# A nanobody at the helical face of a DM2 domain

The starting design is a 123-residue nanobody that sits against a mostly helical surface of its target, a bacterial DM2 domain-containing protein.

Target sequence: MHAPVQPSTELGAVVGNDKLPRSQVISKVWDYIKSNNLQNPENKREIMADDKLKKVFGKDKVTMFEMNKHISAHVKS

Starting nanobody: DVQLVESGGGLVQPGGSLRLSCAASGRTSSIDFMGWFRQAPGKEREFIGAIALFFDYTYYALSEKGRFTISRDNSKNTLYLQMNSLRPEDTAVYYCAAIKKNSDDSDRLSDYWGQGTLVTVSS

Predicted structure:
């Protein structure tokens, strides 16, 4: 993990537009999710996308496992 | 393609511990994520936790409250699930899962699944 990655425009709305380490991408997305209360209160494994995250996920609801798949598609080395 | 083979399941008493393994073989360099799910009889498949290999980041479903630990060996071809303080409600078939790079099926939970290994927690 020596090279930082470039977020897409869509992901940049959540994590910023600058290149950053891959682990920081994930931690910043989680910070966003927690601060905006985006976990389903009845099933905290589910992320309920807001308008910004819908542009990254392409749908309204994803599991934690699925979320990483979508985020990885939105970064470039 | 990628093959995933789980092992380490069996019968264990409440309060016991068990370590599950998932051996990955084949085109393993194509994998971005590896994780664990489980399925109890009559219930839907339930996410436990995962390692995001590209992000070097491990996370867990909150319901486990620190009883389960995911790790991998130095080769990065074997994923482990350490389960402690086991309860009868942990009884399930445990599945290893993997998502490949550039997967385009957004409706699937995972690209690859193992056959599952049965864990039974009973006195």
């Amino acid at each position: 993990m020596h090279a930082p990655v470039q977020p897409s425009t869509e992901l940049g709305a959540v994590v910023g537009n600058d290149k950053l380490p891959r682990s920081q991408v994930i931690s910043k997305v989680w910070d966003y999710i927690k601060s905006n209360n985006l976990q389903n209160p009845e099933n905290k494994r589910e992320i309920m996308a807001d308008d910004k995250l819908k542009k990254v996920f392409g749908k309204d609801k994803v599991t934690m496992f699925e979320m990483n798949k979508h985020i990885s598609a939105h970064v470039k080395s | 393609d990628v093959q995933l083979v789980e092992s380490g399941g069996g019968l264990v008493q409440p309060g016991g511990s068990l370590r599950l393994s998932c051996a990955a073989s084949g085109r393993t360099s194509s994998i971005d994520f590896m994780g664990w799910f489980r399925q109890a009889p009559g219930k839907e498949r339930e996410f436990i936790g995962a390692i995001a290999l590209f992000f070097d980041y491990t996370y867990y479903a909150l319901s486990e409250k620190g009883r389960f630990t995911i790790s991998r060996d130095n080769s990065k071809n074997t994923l482990y699930l350490q389960m402690n303080s086991l309860r009868p409600e942990d009884t399930a078939v445990y599945y290893c899962a993997a998502i490949k790079k550039n997967s385009d099926d957004s409706d699937r939970l995972s690209d690859y699944w193992g056959q599952g290994t049965l864990v039974t927690v009973s006195s």

Residues are numbered sequentially along each chain, not by an antibody scheme. Every structure and binding effect described here comes from computation, not measurement.

The nanobody rests on two neighbouring patches. At one, CDR2 lays out a row of aromatic side chains: Phe54 meets target Arg22, Phe55 lies among target Arg22, Val25, Ile26, Ile71 and Ser72, Tyr57 covers target Ile26 and Trp30, and Tyr59 hydrogen-bonds to target Asn68 and the backbone of Met64. At the other, binder Phe33, Phe37, Phe47, Ala50, Ala97 and Ile99 surround target Phe65, while framework Glu46 forms a salt bridge with target Arg45.

Each candidate is made from the best design so far, the baseline, and compared with it.

## The CDR2 loop

Y57W is predicted to impair binding. Binder Tyr57 rests against target Ile26 and Trp30, a hydrophobic pair well suited to an aromatic ring. Tryptophan is also aromatic, but its double ring may be too bulky here. The candidate cannot be placed reliably on the target, so crowding remains a guess.

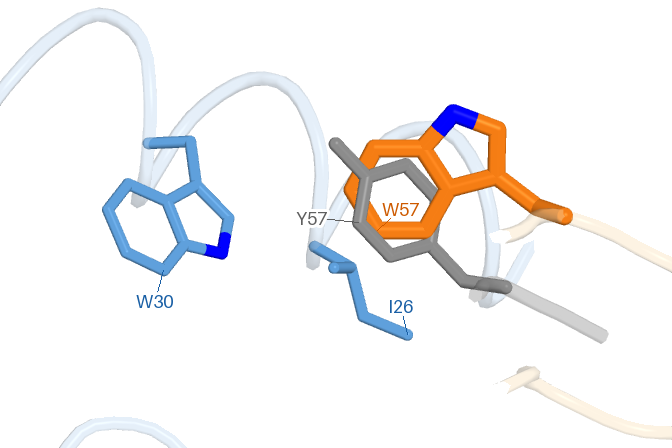
Y57W beside target Ile26 and Trp30, with the old side chain in gray, the new one in orange and the target's residues in blue. Here and below, any dashes link polar atoms that lie close in one sampled model; the text counts only contacts that most of the models share.

F55L gives a poorer predicted binder. The binder's Phe55 ring spans two helical stretches of the target, with Val25 and Ile26 on one side and Ile71 and Ser72 on the other. Leucine keeps the hydrophobic character but is smaller and not flat, so it probably bridges them less well. Its own contacts are uncertain.

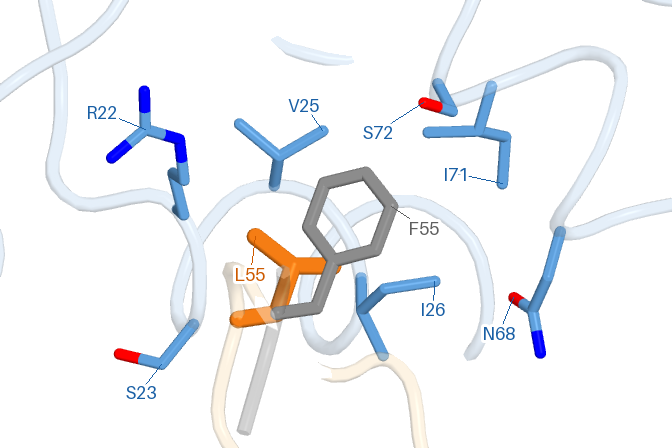
F55L among target Arg22, Val25, Ile26, Ile71 and Ser72.

With D56F, predicted binding is about the same, and the baseline stays. Neither aspartate nor phenylalanine holds a steady target contact from this position, although the nanobody shifts. Binder Asp32 gains a salt bridge to target Arg22, binder Phe33 trades target Phe65 for Ile26, and binder Phe55 trades target Arg22 and Val25 for Ser23. These exchanges may simply cancel.

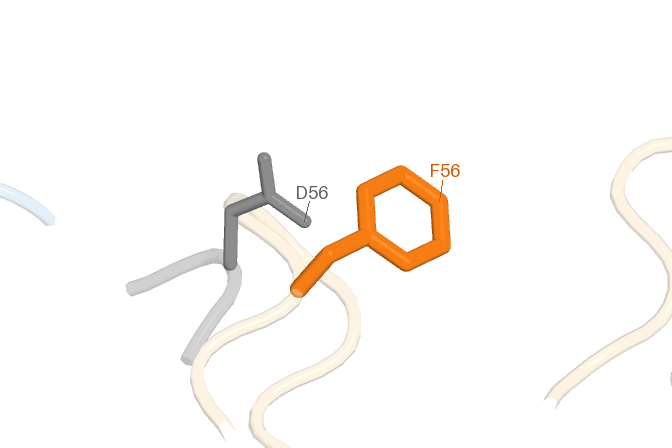
D56F, with the old binder laid onto the new pose and no target residue close enough to draw.

The predicted effect of D56I/S103D is negative. In the baseline, binder Asp56 has no lasting partner on the target, and Ser103 in CDR3 only grazes target Lys69. An aspartate near that lysine might seem attractive, but there is no dependable model of the candidate to show such a pairing, and the loss cannot be assigned to either change.

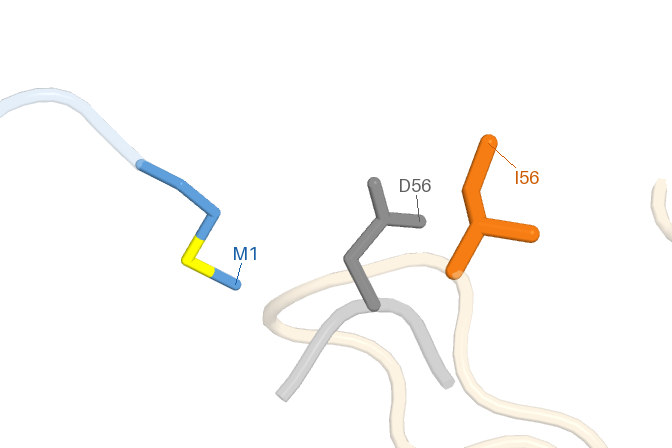
D56I near target Met1, with the candidate laid onto the earlier design's pose.

D56Y is roughly neutral by the score and is not kept. Where this candidate sits is unclear. Still, two aromatic replacements for binder Asp56 leave the prediction about level, which fits a side chain that contributes little to the interface.

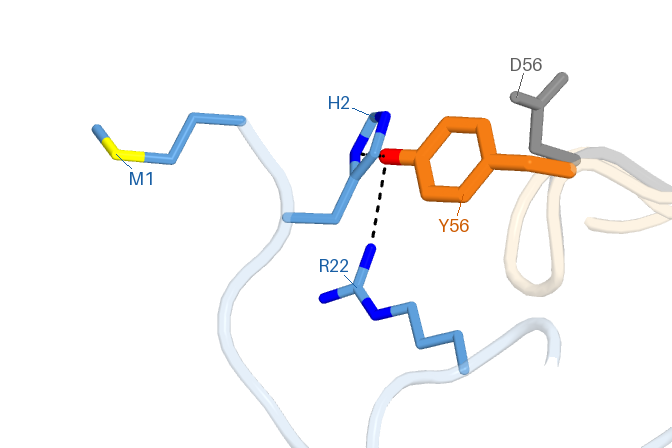
D56Y with target Met1, His2 and Arg22.

## CDR3 position 105 and the middle of CDR2

D105Y is a predicted gain and becomes the baseline. Binder Asp105 makes a hydrogen bond to target Lys69 through its backbone. Tyr105 makes a backbone hydrogen bond to target Thr63 instead, and lies against Phe65, Glu66 and Lys69. The ring plausibly helps by covering both an aromatic neighbour and the carbon stems of two charged side chains.

The nanobody also shifts, so that binder Phe37 and Ala50 leave target Phe65 and binder Ile99 leaves target Lys69. A favorable change can cost contacts elsewhere.

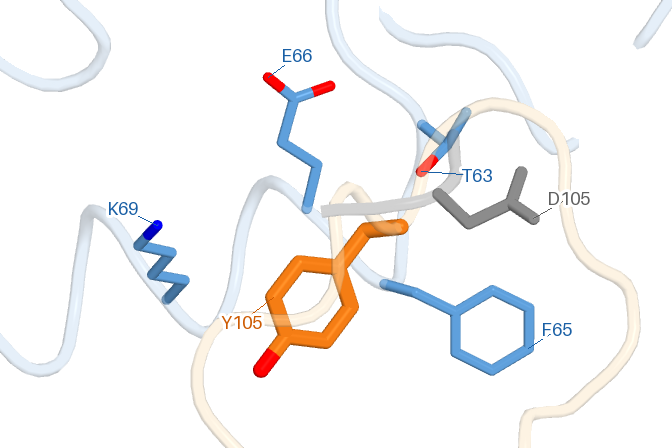
D105Y with target Thr63, Phe65, Glu66 and Lys69, the old binder laid onto the new pose.

Y105N makes a much poorer predicted binder. It removes the ring that lies across target Phe65, Glu66 and Lys69, and no convincing arrangement of the complex emerges. Asparagine, like the original aspartate, is short and polar, so both results suggest that this site rewards a broad side chain.

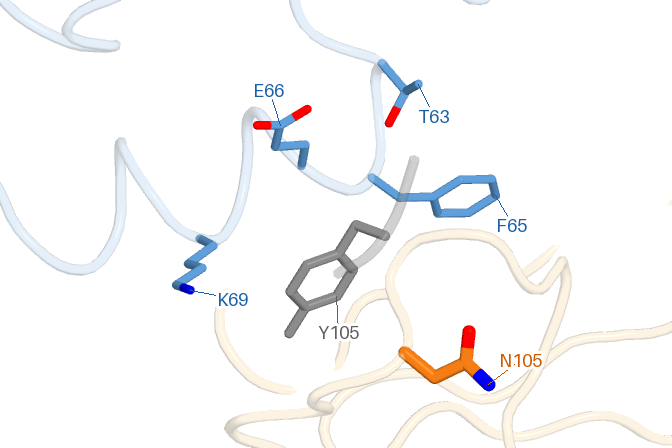
Y105N with target Thr63, Phe65, Glu66 and Lys69, the candidate laid onto the earlier design's pose.

F55S/Y105F brings a large predicted loss. Serine strips away the binder ring that reaches from target Val25 and Ile26 to Ile71, whereas phenylalanine at binder position 105 removes only a hydroxyl. Given the leucine result, position 55 is the likelier cause, but the changes are not separated and the new contacts cannot be read with confidence.

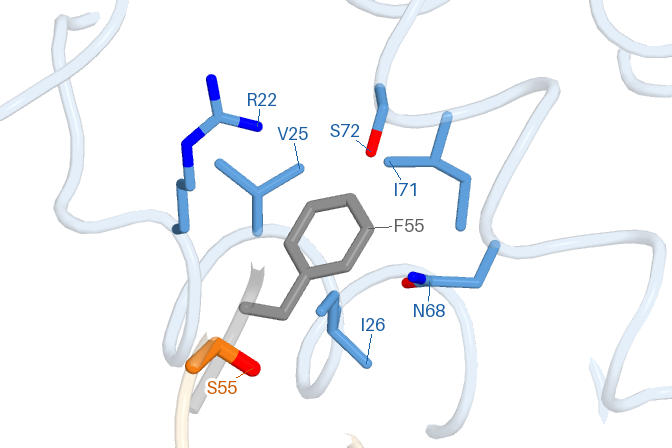
F55S among target Arg22, Val25, Ile26, Asn68, Ile71 and Ser72.

A52G/F55W is far inferior by the score. In the baseline, binder Ala52 just brushes target Asn68, while Phe55 is closely surrounded by target side chains. Tryptophan may overfill that space, and glycine may loosen CDR2 by allowing more backbone conformations. With the candidate's placement unresolved, either or both could be responsible.

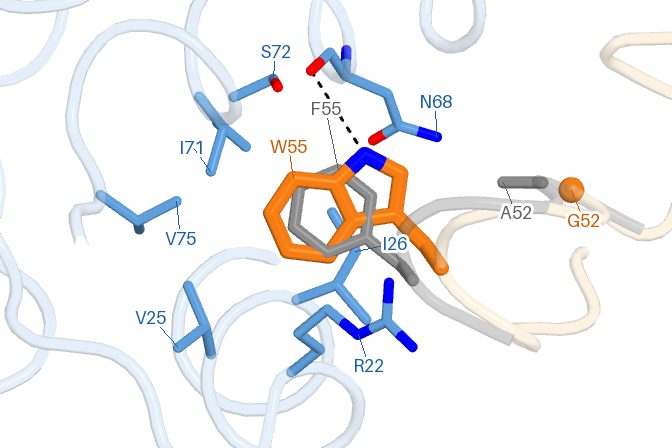
A52G/F55W with target Arg22, Val25, Ile26, Asn68, Ile71, Ser72 and Val75.

## CDR3 positions 107 and 110

D107L/S110W is predicted to improve binding greatly, and both changes join Tyr105 in the baseline. Neither binder Asp107 nor Ser110 engages the target consistently. Their replacements both do: Leu107 lies against target Arg45, Thr63 and Phe65, and Trp110 also meets Phe65.

Two small polar residues have become hydrophobic ones around the same target ring, and burying that ring more fully is a likely source of the gain. How the credit divides between them is unknown.

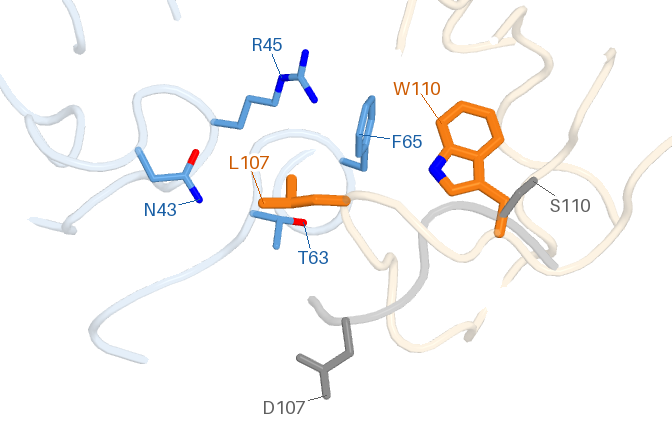
D107L/S110W with target Asn43, Arg45, Thr63 and Phe65, the old binder laid onto the new pose.

## The CDR2 tip beside target Arg22

For F55Y, the predicted effect is negative. Binder Tyr55 keeps most of the phenylalanine's neighbours and adds hydrogen bonds to the backbone of target Asn68 and Ser72. However, it loses the contact with target Val25 and a backbone-to-backbone hydrogen bond with target Ser23. A hydroxyl must shed water to enter an interface, and here its new bonds may not repay that cost and the altered fit.

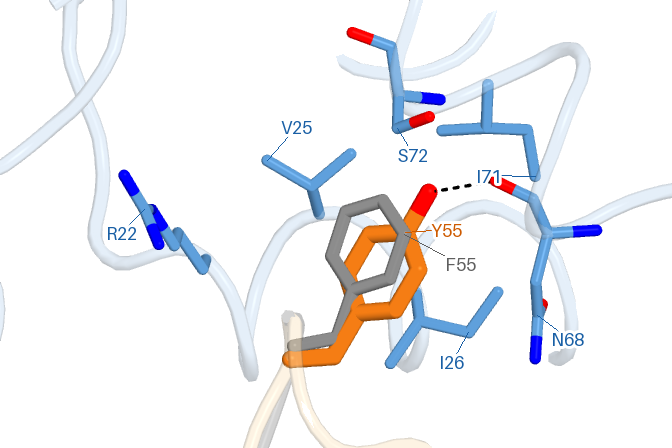
F55Y among target Arg22, Val25, Ile26, Asn68, Ile71 and Ser72.

F54I is predicted to impair binding severely. In this baseline, binder Phe54 touches target Arg22, Ser72 and Val75, and its backbone hydrogen-bonds to Arg22. Isoleucine is shorter and branches close to the backbone, so it may be unable to cover the same surface despite being hydrophobic. The modelled complex is too uncertain to confirm this.

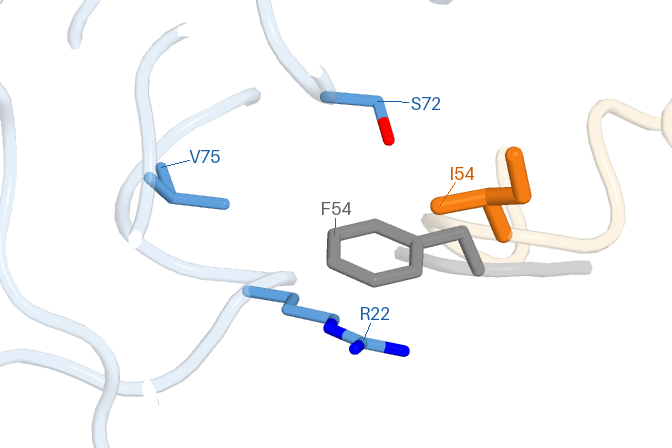
F54I beside target Arg22, Ser72 and Val75.

## CDR1 and CDR3 around target Phe65

F33I gives a better predicted binder and is carried forward. Binder Phe33, in CDR1, contacts target Phe65 and Asn68, while Ile33 retains only Phe65. The contacts alone do not explain the gain. One possibility is that a smaller side chain fits more comfortably now that binder Tyr105, Leu107 and Trp110 gather around the same ring.

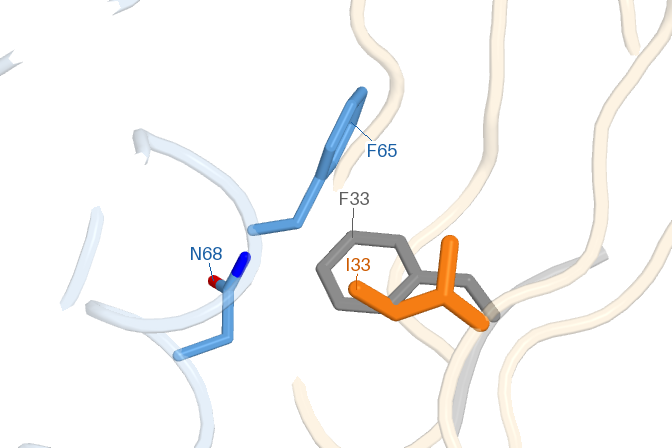
F33I beside target Phe65 and Asn68.

N102P has a strongly negative predicted effect. Binder Asn102 makes only glancing contact with target Lys69, so there is little direct interaction to lose. Proline, however, restricts the backbone and removes its amide hydrogen, which could distort the loop carrying binder residues 105, 107 and 110. No trustworthy structure of the candidate is available to test that idea.

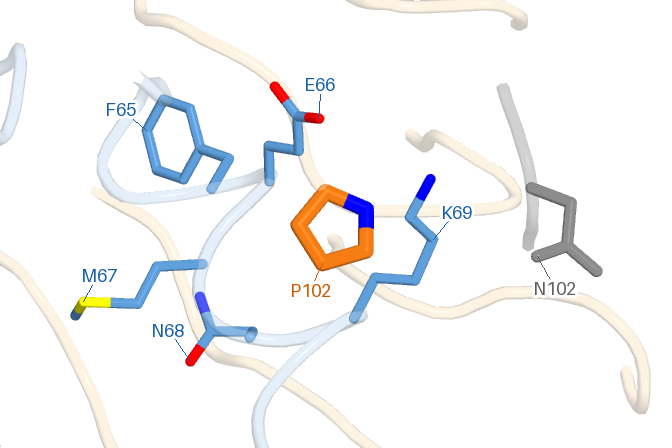
N102P near target Phe65 through Lys69, with the candidate laid onto the earlier design's pose.

I33V produces a large predicted loss. Binder Val33 still touches target Phe65, and binder Tyr59 gains a contact with it too. The losses appear in CDR3, where Tyr105 gives up its backbone hydrogen bond to target Thr63 and Leu107 parts from target Arg45 and Thr63.

Valine is just one carbon smaller than isoleucine. Since isoleucine also outranks phenylalanine, the position seems to prefer an intermediate size, perhaps because it influences how CDR3 settles.

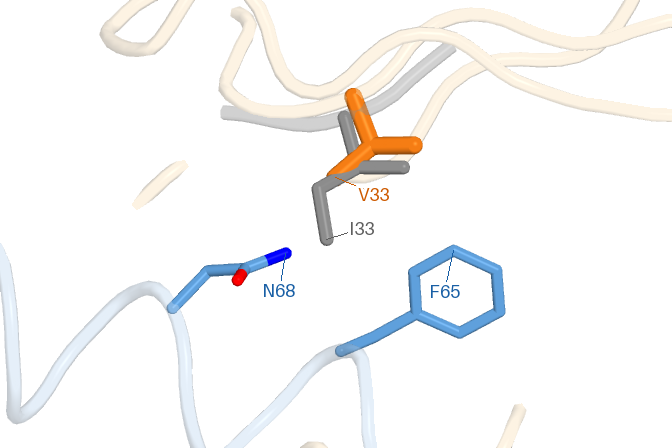
I33V beside target Phe65 and Asn68.

L107Y is inferior by the score. Binder Tyr107 keeps the leucine's contacts with target Arg45 and Phe65 but loses Thr63. A compact, branched side chain may nestle among these three more easily than a long, rigid ring.

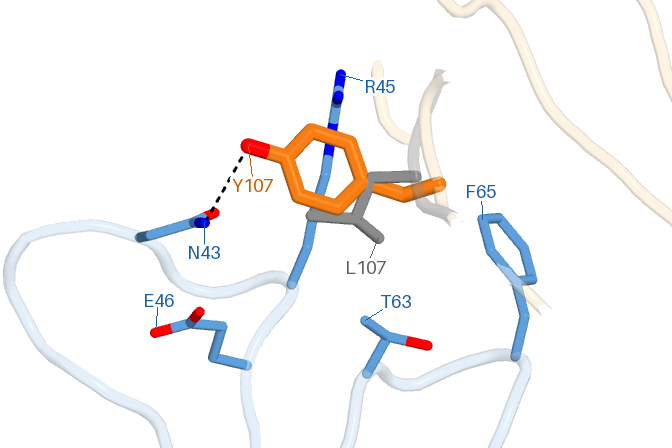
L107Y with target Asn43, Arg45, Glu46, Thr63 and Phe65.

N102P/L107D is a far poorer predicted binder. It pairs the proline with a return to aspartate at binder position 107, and yields no well-defined complex. Losing the leucine's contacts with target Arg45, Thr63 and Phe65 could hurt, but proline alone already causes a large predicted loss. All that can be said of the aspartate is that a negative charge near target Arg45 does not rescue the candidate.

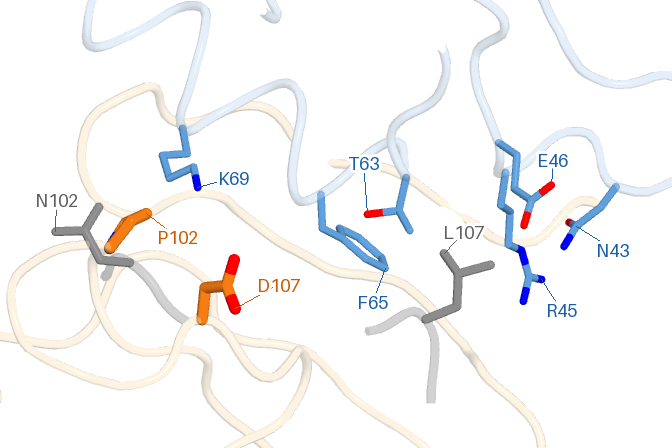
N102P/L107D near target Arg45, Thr63, Phe65 and Lys69, with the candidate laid onto the earlier design's pose.

## CDR2 position 54

F54D leads to a steep predicted loss. Binder Asp54 only skims target Met1 and Arg22, without the phenylalanine's backbone hydrogen bond to Arg22 or its contacts with Ser72 and Val75. The neighbouring binder Phe55 also loses target Val25. No salt bridge to the arginine appears, and together with the isoleucine result this suggests that a flat ring matters more here than opposite charge.

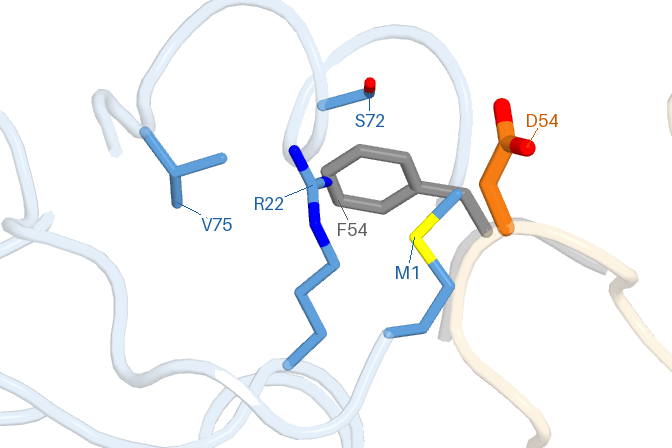
F54D with target Met1, Arg22, Ser72 and Val75.

## The whole interface

The best design in the series is F33I/D105Y/D107L/S110W. It is a far better predicted binder than the starting nanobody, and its interface is modelled with confidence.

Final sequence: DVQLVESGGGLVQPGGSLRLSCAASGRTSSIDIMGWFRQAPGKEREFIGAIALFFDYTYYALSEKGRFTISRDNSKNTLYLQMNSLRPEDTAVYYCAAIKKNSDYSLRLWDYWGQGTLVTVSS

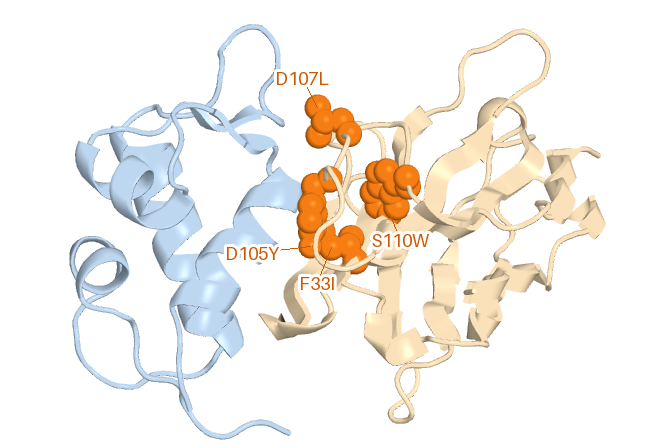
The final complex, with the target in pale blue, the binder in pale orange and the side chains that differ from the start as orange spheres.

The predictions favor a hydrophobic enclosure around target Phe65. On the binder, that means isoleucine at 33, tyrosine at 105, and the combination of leucine at 107 and tryptophan at 110, supported by Phe47 and Ile99. Size appears to matter as well as hydrophobicity: isoleucine is preferred to both phenylalanine and valine at 33, and leucine to tyrosine at 107.

Across the target's helices, they favor an aromatic CDR2. Binder Phe54 covers target Arg22, Ser72 and Val75, binder Phe55 fits among target Val25, Ile26 and Ile71, and binder Tyr57 meets target Ile26 and Trp30. Binder Tyr59, which is never varied, adds a hydrogen bond to target Asn68. Aromatic residues at binder position 56 offer no predicted advantage.

The changes to avoid, by these predictions, are removing the ring at binder position 54, altering the size or polarity of Phe55, enlarging Tyr57, putting a short polar residue at 105, and placing proline at 102.